An aspartate on a target loop, flanked by a proline and close to a patch of hydrophobic side chains, marks the site where this nanobody (VHH) is modelled. The target is a MoaF-like domain-containing protein from Actinomycetota, possibly just one domain of it.

Target sequence: MSETFPAANKKAVIDFGYDGPFGPFAAELSFNEADSTVTFLVTRGSMLDKTETCSYEASMITEGIWLVMWREADGLTVVQIQDFNTGRVTSGVTTPDHQLVQINGAISLL

Starting nanobody: DVQLVESGGGLVQPGGSLRLSCAASESISRIYAIAWYRQGPGEQRELVAVIFSNGGINYADSVKGRFTISRDNAKNMVYLLMSNLRPEDTAVYYCNRGWFDPWGQGTQVTVSS

Here is the predicted structure of the unmutated complex.
């Protein structure tokens, strides 16, 4: 019934490879549970070194699989299924001009 | 809905060049990202290049150094300049702004002797 969000107060590496709809893309996500923030740092792609601290929500879907959501200042909404059992992440992104994009990748905790 | 229409394909010899055009029905300055994809016979559609509203650009490794994506906001156009074309670049090329947007007809590029 209850588990702690596996990435709470940790860094997660998300790696979306090179061939997704946004091209090469990877990032580190640092979660701070006390203030309910996630800080992303882009580590691959044309946005390299972009960083921002966002408010997030995380909800357990089932053991090891979590729904994690946040909004970014440029108007993106990010919704991720983080599957810590298989090390997979699926990210849904909506943009201010109503594009809807899905990207798939790997997630691991540091 | 933003409509994106591809053009500029054709038959070209190996080593040749083509410029593809993507015409948008609305101002491209308001579109977060526009990308070129391609699909060869019996293959899955794959990303070629993407250009973001902030000017960021990513390329697939298979085309880096040979293809150039650009945009002209005044003309509402995104371009793909393809240089040093190879037979494996033969495909239908599509421009699209996102996963759930409808795909256009595409434009055929054939690289053959």
């Amino acid at each position: 019934m209850s588990e702690t969000f596996p990435a709470a107060n940790k860094k997660a590496v998300i790696d979306f490879g090179y061939d997704g709809p946004f091209g090469p893309f990877a990032a580190e996500l640092s979660f701070n549970e006390a203030d309910s923030t996630v800080t992303f740092l882009v580590t691959r792609g044309s946005m390299l070194d972009k960083t921002e601290t966002c408010s997030y929500e995380a909800s357990m879907i089932t053991e090891g699989i979590w729904l994690v959501m946040w909004r970014e200042a440029d108007g993106l909404t990010v919704v991720q299924i983080q599957d810590f059992n298989t090390g997979r992440v699926t990210s849904g992104v909506t943009t201010p001009d109503h594009q809807l994009v899905q990207i798939n990748g790997a997630i691991s905790l540091l | 809905d933003v409509q994106l229409v591809e053009s500029g394909g054709g038959l070209v010899q190996p080593g040749g060049s083509l410029r593809l055009s993507c015409a948008a029905s609305e101002s491209i300055s308001r579109i977060y990202a526009i990308a070129w994809y391609r699909q060869g016979p019996g293959e899955q559609r794959e990303l070629v290049a993407v250009i973001f509203s902030n000017g960021g650009i990513n390329y697939a490794d298979s085309v880096k150094g040979r293809f150039t994506i650009s945009r002209d906001n005044a003309k509402n156009m995104v371009y793909l300049l393809m240089s040093n074309l190879r037979p494996e670049d033969t495909a239908v090329y599509y421009c699209n702004r996102g996963w759930f947007d409808p795909w256009g007809q595409g434009t055929q590029v054939t690289v053959s002797s």

Every structure and every verdict on binding here comes from computation, not measurement. Numbering is sequential along each chain, not by an antibody scheme.

The aspartate is target D97. At the start it forms a salt bridge with binder R97 and a hydrogen bond with the backbone of binder Y32, whose ring rests on target L76 and T95. CDR2 covers target F22, P24, S46 and M47, while CDR3 runs along Q99, L100 and Q102. Each round makes two changes to the parent, the best design so far.

Round 1 tries R30S/W99L, which is predicted to be beneficial. In CDR1, binder position 30 only grazes target D97 with either side chain. In CDR3, W99 lies against target Q102 and makes a main-chain hydrogen bond with L100; the smaller leucine trades these for a nonpolar contact with target P21. The gain cannot be assigned to either change, and both carry forward.

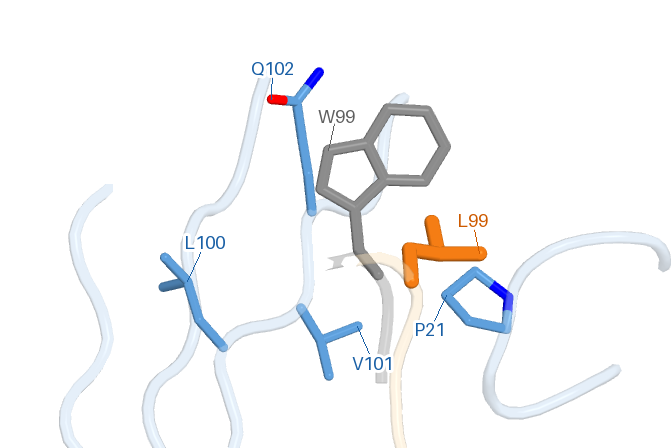
W99L beside target P21, L100, V101 and Q102, with the old side chain gray, the new one orange and target residues blue. Each close-up shows one of several predicted models, with close polar atoms joined by dashes; the discussion ignores those that don't recur across predictions.

In round 2, Y32F/G98Y is computed to be strongly unfavorable. Parent Y32 sits among target F22, L76, T95 and P96, and G98 in CDR3 just reaches target Q99. The pair removes a hydroxyl and puts a ring where there was no side chain, perhaps crowding the loop. The variant cannot be placed reliably, and the parent stays.

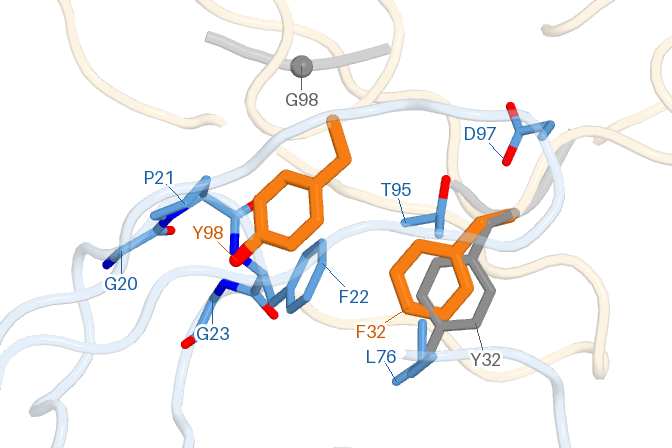
Y32F/G98Y laid onto the parent's pose, near target P21, F22, L76, T95 and D97.

Round 3, I31L/D101K, is less likely to bind, by the model, and is dropped. Binder I31 in CDR1 hardly meets target D97, whereas D101 in CDR3 hydrogen-bonds to target Q99. Reversing that charge may cost the bond, though there is no dependable pose to check.

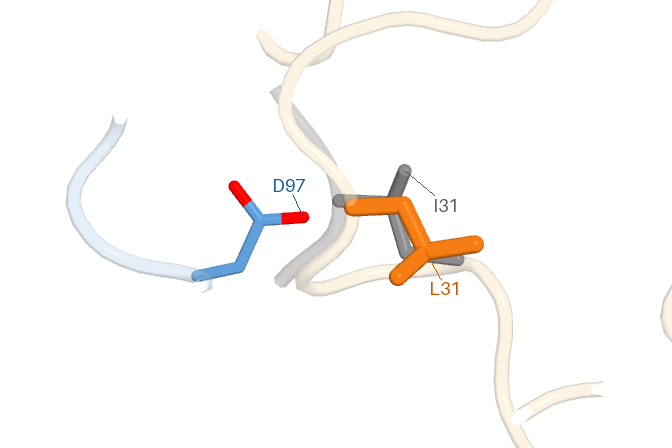
I31L next to target D97.

Y32F/N54Y, in round 4, is predicted to be deleterious. Binder 32 loses its hydroxyl, and in CDR2 a bulky ring replaces the small amide resting on target M47. The new placement is uncertain, and the old contacts do not explain the loss. Neither change is kept.

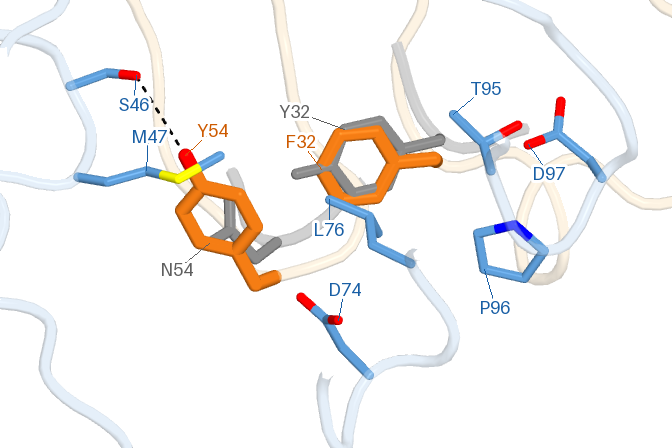
Y32F/N54Y with target S46, M47, D74, L76 and T95 to D97.

Round 5 combines N54Y/L99F and is computed to be unfavorable. Aromatic rings replace the binder side chains touching target M47 and P21. Such surfaces often suit rings, so without a trustworthy pose the cause stays open. The parent stands.

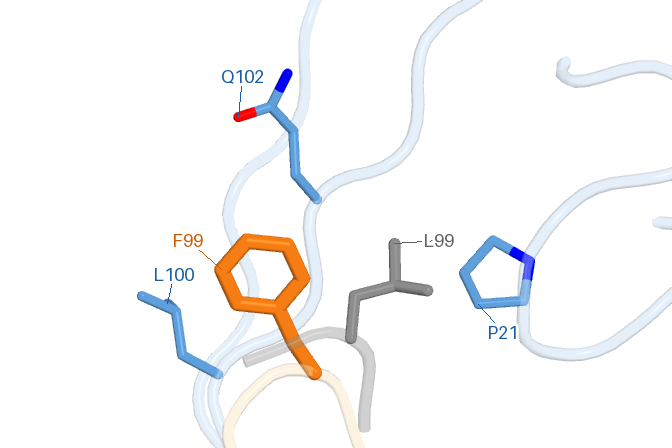
L99F with target P21, L100 and Q102.

With F52L/F100Y in round 6, the model finds the nanobody less likely to bind, and the pair is discarded. Parent F52 in CDR2 spans target F22 and M47, and F100 in CDR3 leans on target L100. Leucine offers less flat surface and tyrosine adds polarity, so either might weaken a hydrophobic contact, but the variant's pose is unresolved.

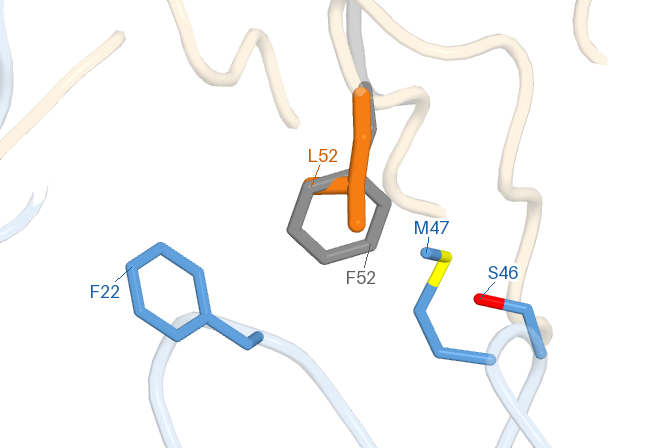
F52L with target F22, S46 and M47.

Round 7 brings N54Y/G98Y, predicted to be beneficial, and this becomes the parent. Binder Y54 keeps the contact with target M47 and extends to K50, while binder Y98 hydrogen-bonds to target S46. The nanobody also shifts. Its V50, F52 and N58 let go of target F22, and its Y32 now lies against target D74 and hydrogen-bonds to D74 and K50. Both new tyrosines appeared earlier in losing pairs, which suggests that their value depends on the accompanying change and the pose.

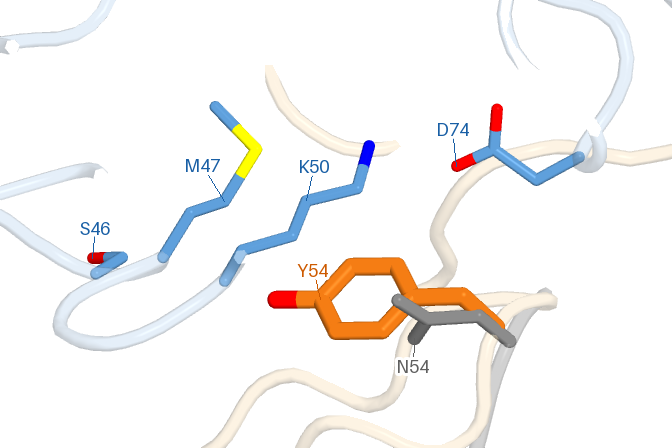
N54Y, with the old binder laid onto the new pose, near target S46, M47, K50 and D74.

In round 8, Y32N/Y54G is far less likely to bind, by the model, and is set aside. In the parent, these two rings together cover target M47, K50, D74, L76, T95 and P96. Asparagine and glycine probably leave much of that surface bare, and no reliable pose emerges.

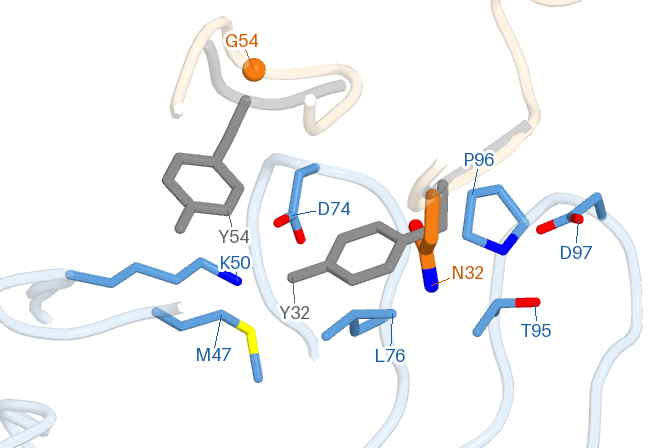
Y32N/Y54G laid onto the parent's pose, with target M47, K50, D74, L76 and T95 to D97.

N58Y/L99Q, in round 9, is predicted to be neutral, so the parent remains. Binder 58 in CDR2 touches target S46 as either residue. The new glutamine meets target V101 where leucine met F22, and binder Y98 picks up F22, possibly offsetting that loss.

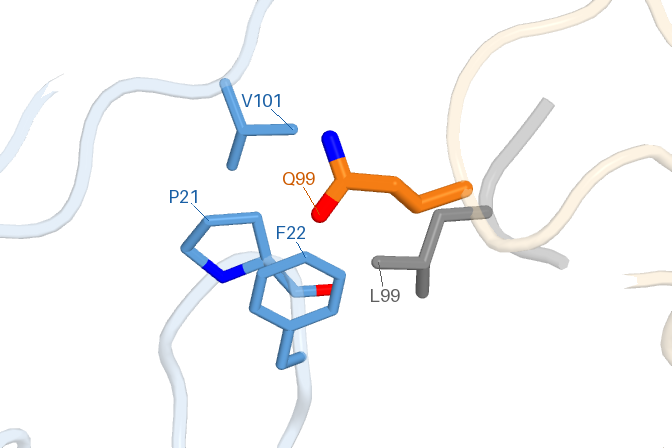
L99Q among target P21, F22 and V101.

Round 10 tests Y32F/L99F, which is computed to be favorable and is carried forward. Without its hydroxyl, binder 32 gives up the hydrogen bonds to target K50 and D74, yet keeps its packing and its backbone bond to D97. Where leucine reached only target F22, binder F99 touches target P21, F22, Q99 and V101. That broader cover is a plausible source of the gain, although neither change is tested alone. Both belonged to losing pairs before the pose shifted.

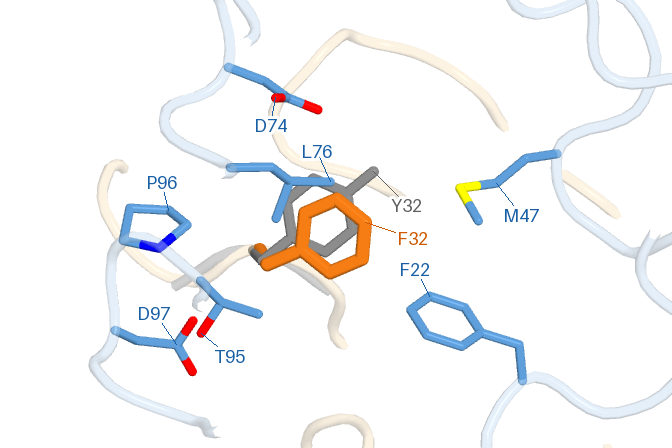
Y32F with target F22, M47, D74, L76 and T95 to D97.

For round 11, S30E/Y54G is predicted to be strongly deleterious and is not kept. Parent S30 skims target P96 and D97, so glutamate may bring like charges together. Glycine removes the ring lying over target M47 and K50. Either could matter, as the variant has no settled placement.

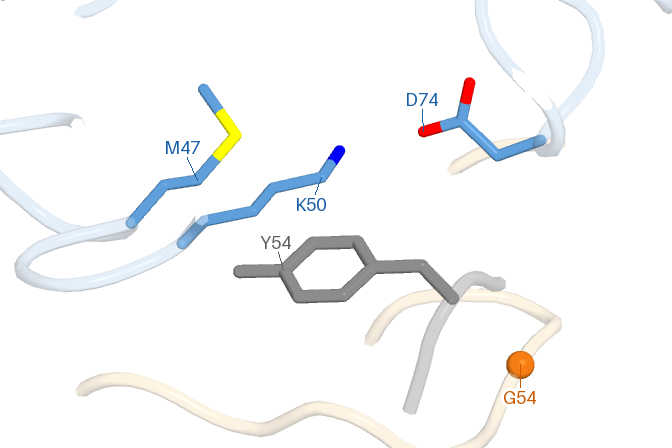
Y54G with target M47, K50 and D74.

Round 12, F32S/N58S, is computed to be highly unfavorable, leaving the parent in place. Serine seems too small to replace binder F32 across target M47, D74, L76, T95 and P96, and it also shortens the binder side chain touching target S46. The new contacts cannot be modelled with confidence.

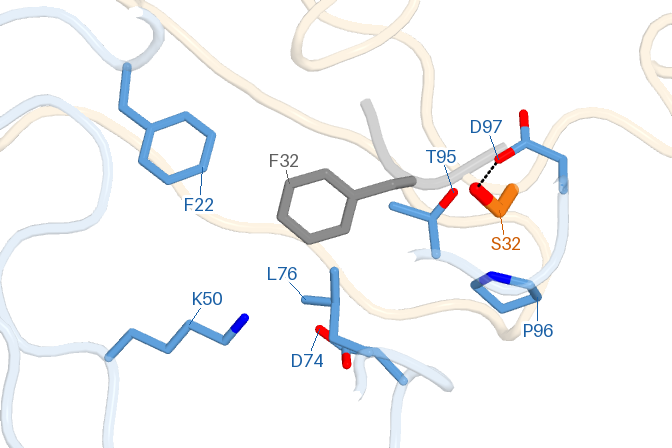
F32S with target F22, K50, D74, L76 and T95 to D97.

By the model, Y54D/N58H in round 13 is much less likely to bind, and it is dropped. Aspartate puts a short, charged group where a ring covered target M47 and K50, and histidine alters the contact with target S46. No convincing pose results; any attraction to K50 apparently fails to compensate.

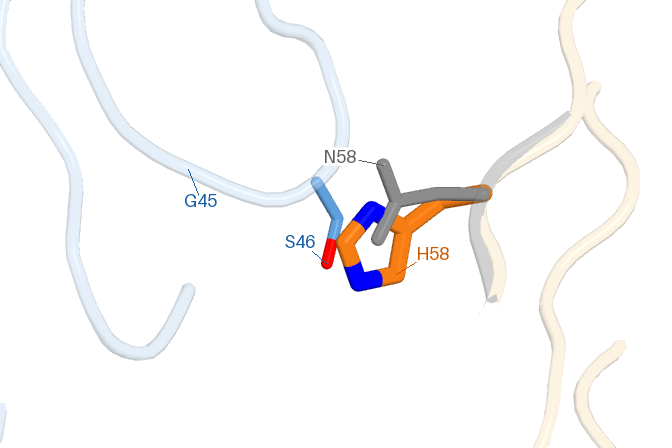
N58H laid onto the parent's pose, beside target G45 and S46.

In round 14, F32Y/R97K is predicted to be markedly deleterious, and the parent stays. Binder Y32 regains its hydrogen bonds to target K50 and D74. In CDR3, lysine keeps the salt bridge to target D97 but loses arginine's hydrogen bond to the D97 backbone and its packing against target Q99. Binder I31 also loses its contact with D97. Since earlier parents tolerate Y32, the likelier cause is lysine, whose single amine cannot match the reach of arginine's broad guanidinium group.

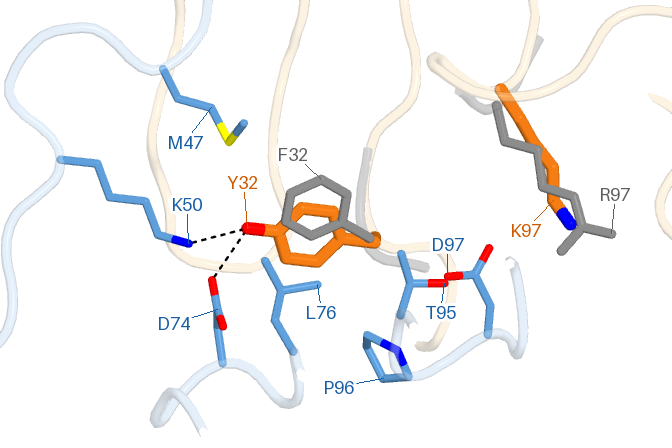
F32Y/R97K with target M47, K50, D74, L76 and T95 to D97.

F32K/F52Y, in round 15, is computed to be very unfavorable and is discarded. Lysine brings a charge to a largely nonpolar patch, which may be costly even with target D74 nearby. Tyrosine adds a hydroxyl where binder F52 meets target S46 and M47. The pose is too uncertain to separate these effects.

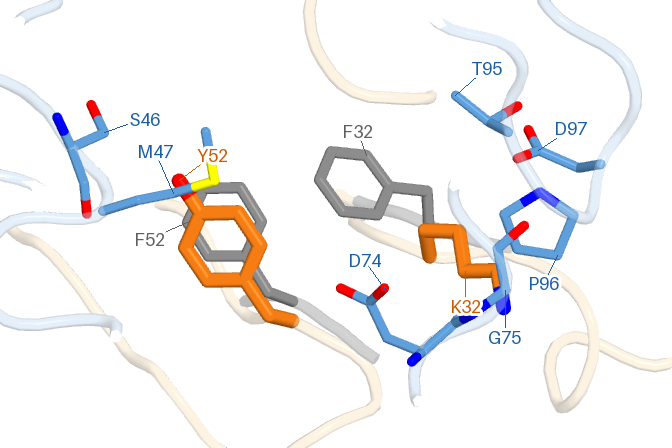
F32K/F52Y laid onto the parent's pose, with target S46, M47, D74 and T95 to D97.

Round 16 makes Y54N/F99W, which the model rates far less likely to bind, so the parent is retained. Asparagine probably cannot span target M47 and K50, and tryptophan may be too large for the space by target P21, F22, Q99 and V101. Both are the starting nanobody's own residues, but in this background they yield no dependable pose.

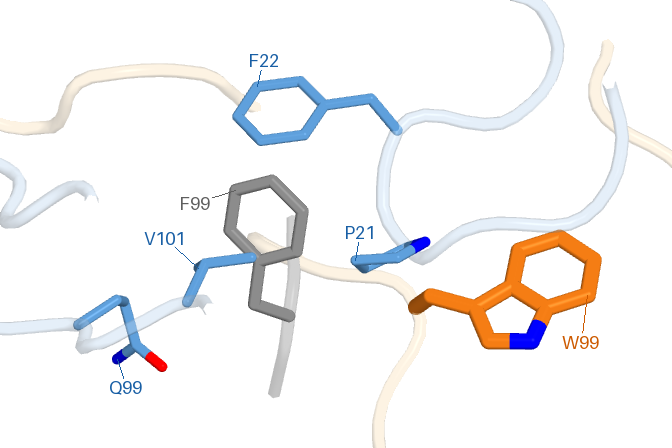
F99W laid onto the parent's pose, with target P21, F22, Q99 and V101.

The best design overall comes from round 10 and carries R30S/Y32F/N54Y/G98Y/W99F relative to the start. By the model it is far more likely to bind than the starting nanobody, though confidence in its interface is only moderate.

Final nanobody: DVQLVESGGGLVQPGGSLRLSCAASESISSIFAIAWYRQGPGEQRELVAVIFSYGGINYADSVKGRFTISRDNAKNMVYLLMSNLRPEDTAVYYCNRYFFDPWGQGTQVTVSS

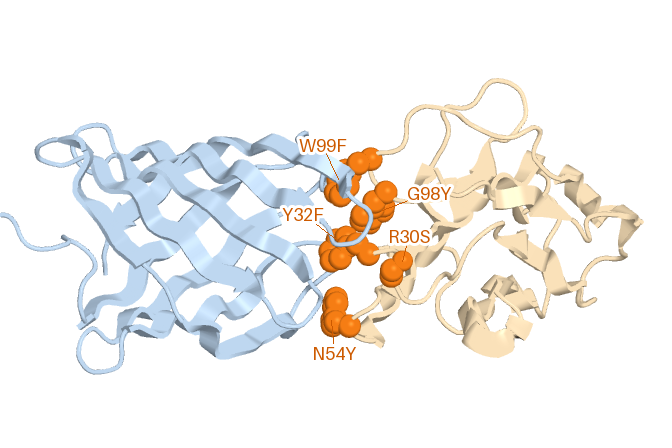
The final complex, with the target pale blue, the binder pale orange and side chains that differ from the start as orange spheres.

Against this target, the predictions favor a set of aromatic contacts around one charged anchor. The anchor is arginine at binder 97, holding both the side chain and the backbone of target D97. Binder 32 wants a ring over target M47, D74, L76, T95 and P96, with its backbone bonded to D97; a hydroxyl there is dispensable. In CDR2, the favored residues are phenylalanine at 52 against target S46 and M47, and tyrosine at 54 across M47 and K50. That tyrosine goes with another at binder 98, hydrogen-bonded to target S46. With this pair in place, phenylalanine at binder 99 suits the surface formed by target P21, F22, Q99 and V101, and binder 58 appears to accept asparagine or tyrosine.

The predictions disfavor small or charged residues at binder 32, loss of the ring at 54, leucine or tyrosine at 52, lysine at 97 and tryptophan at 99. Each of these warnings rests on paired changes, and those for 32 and 54, which recur with different partners, are the best supported.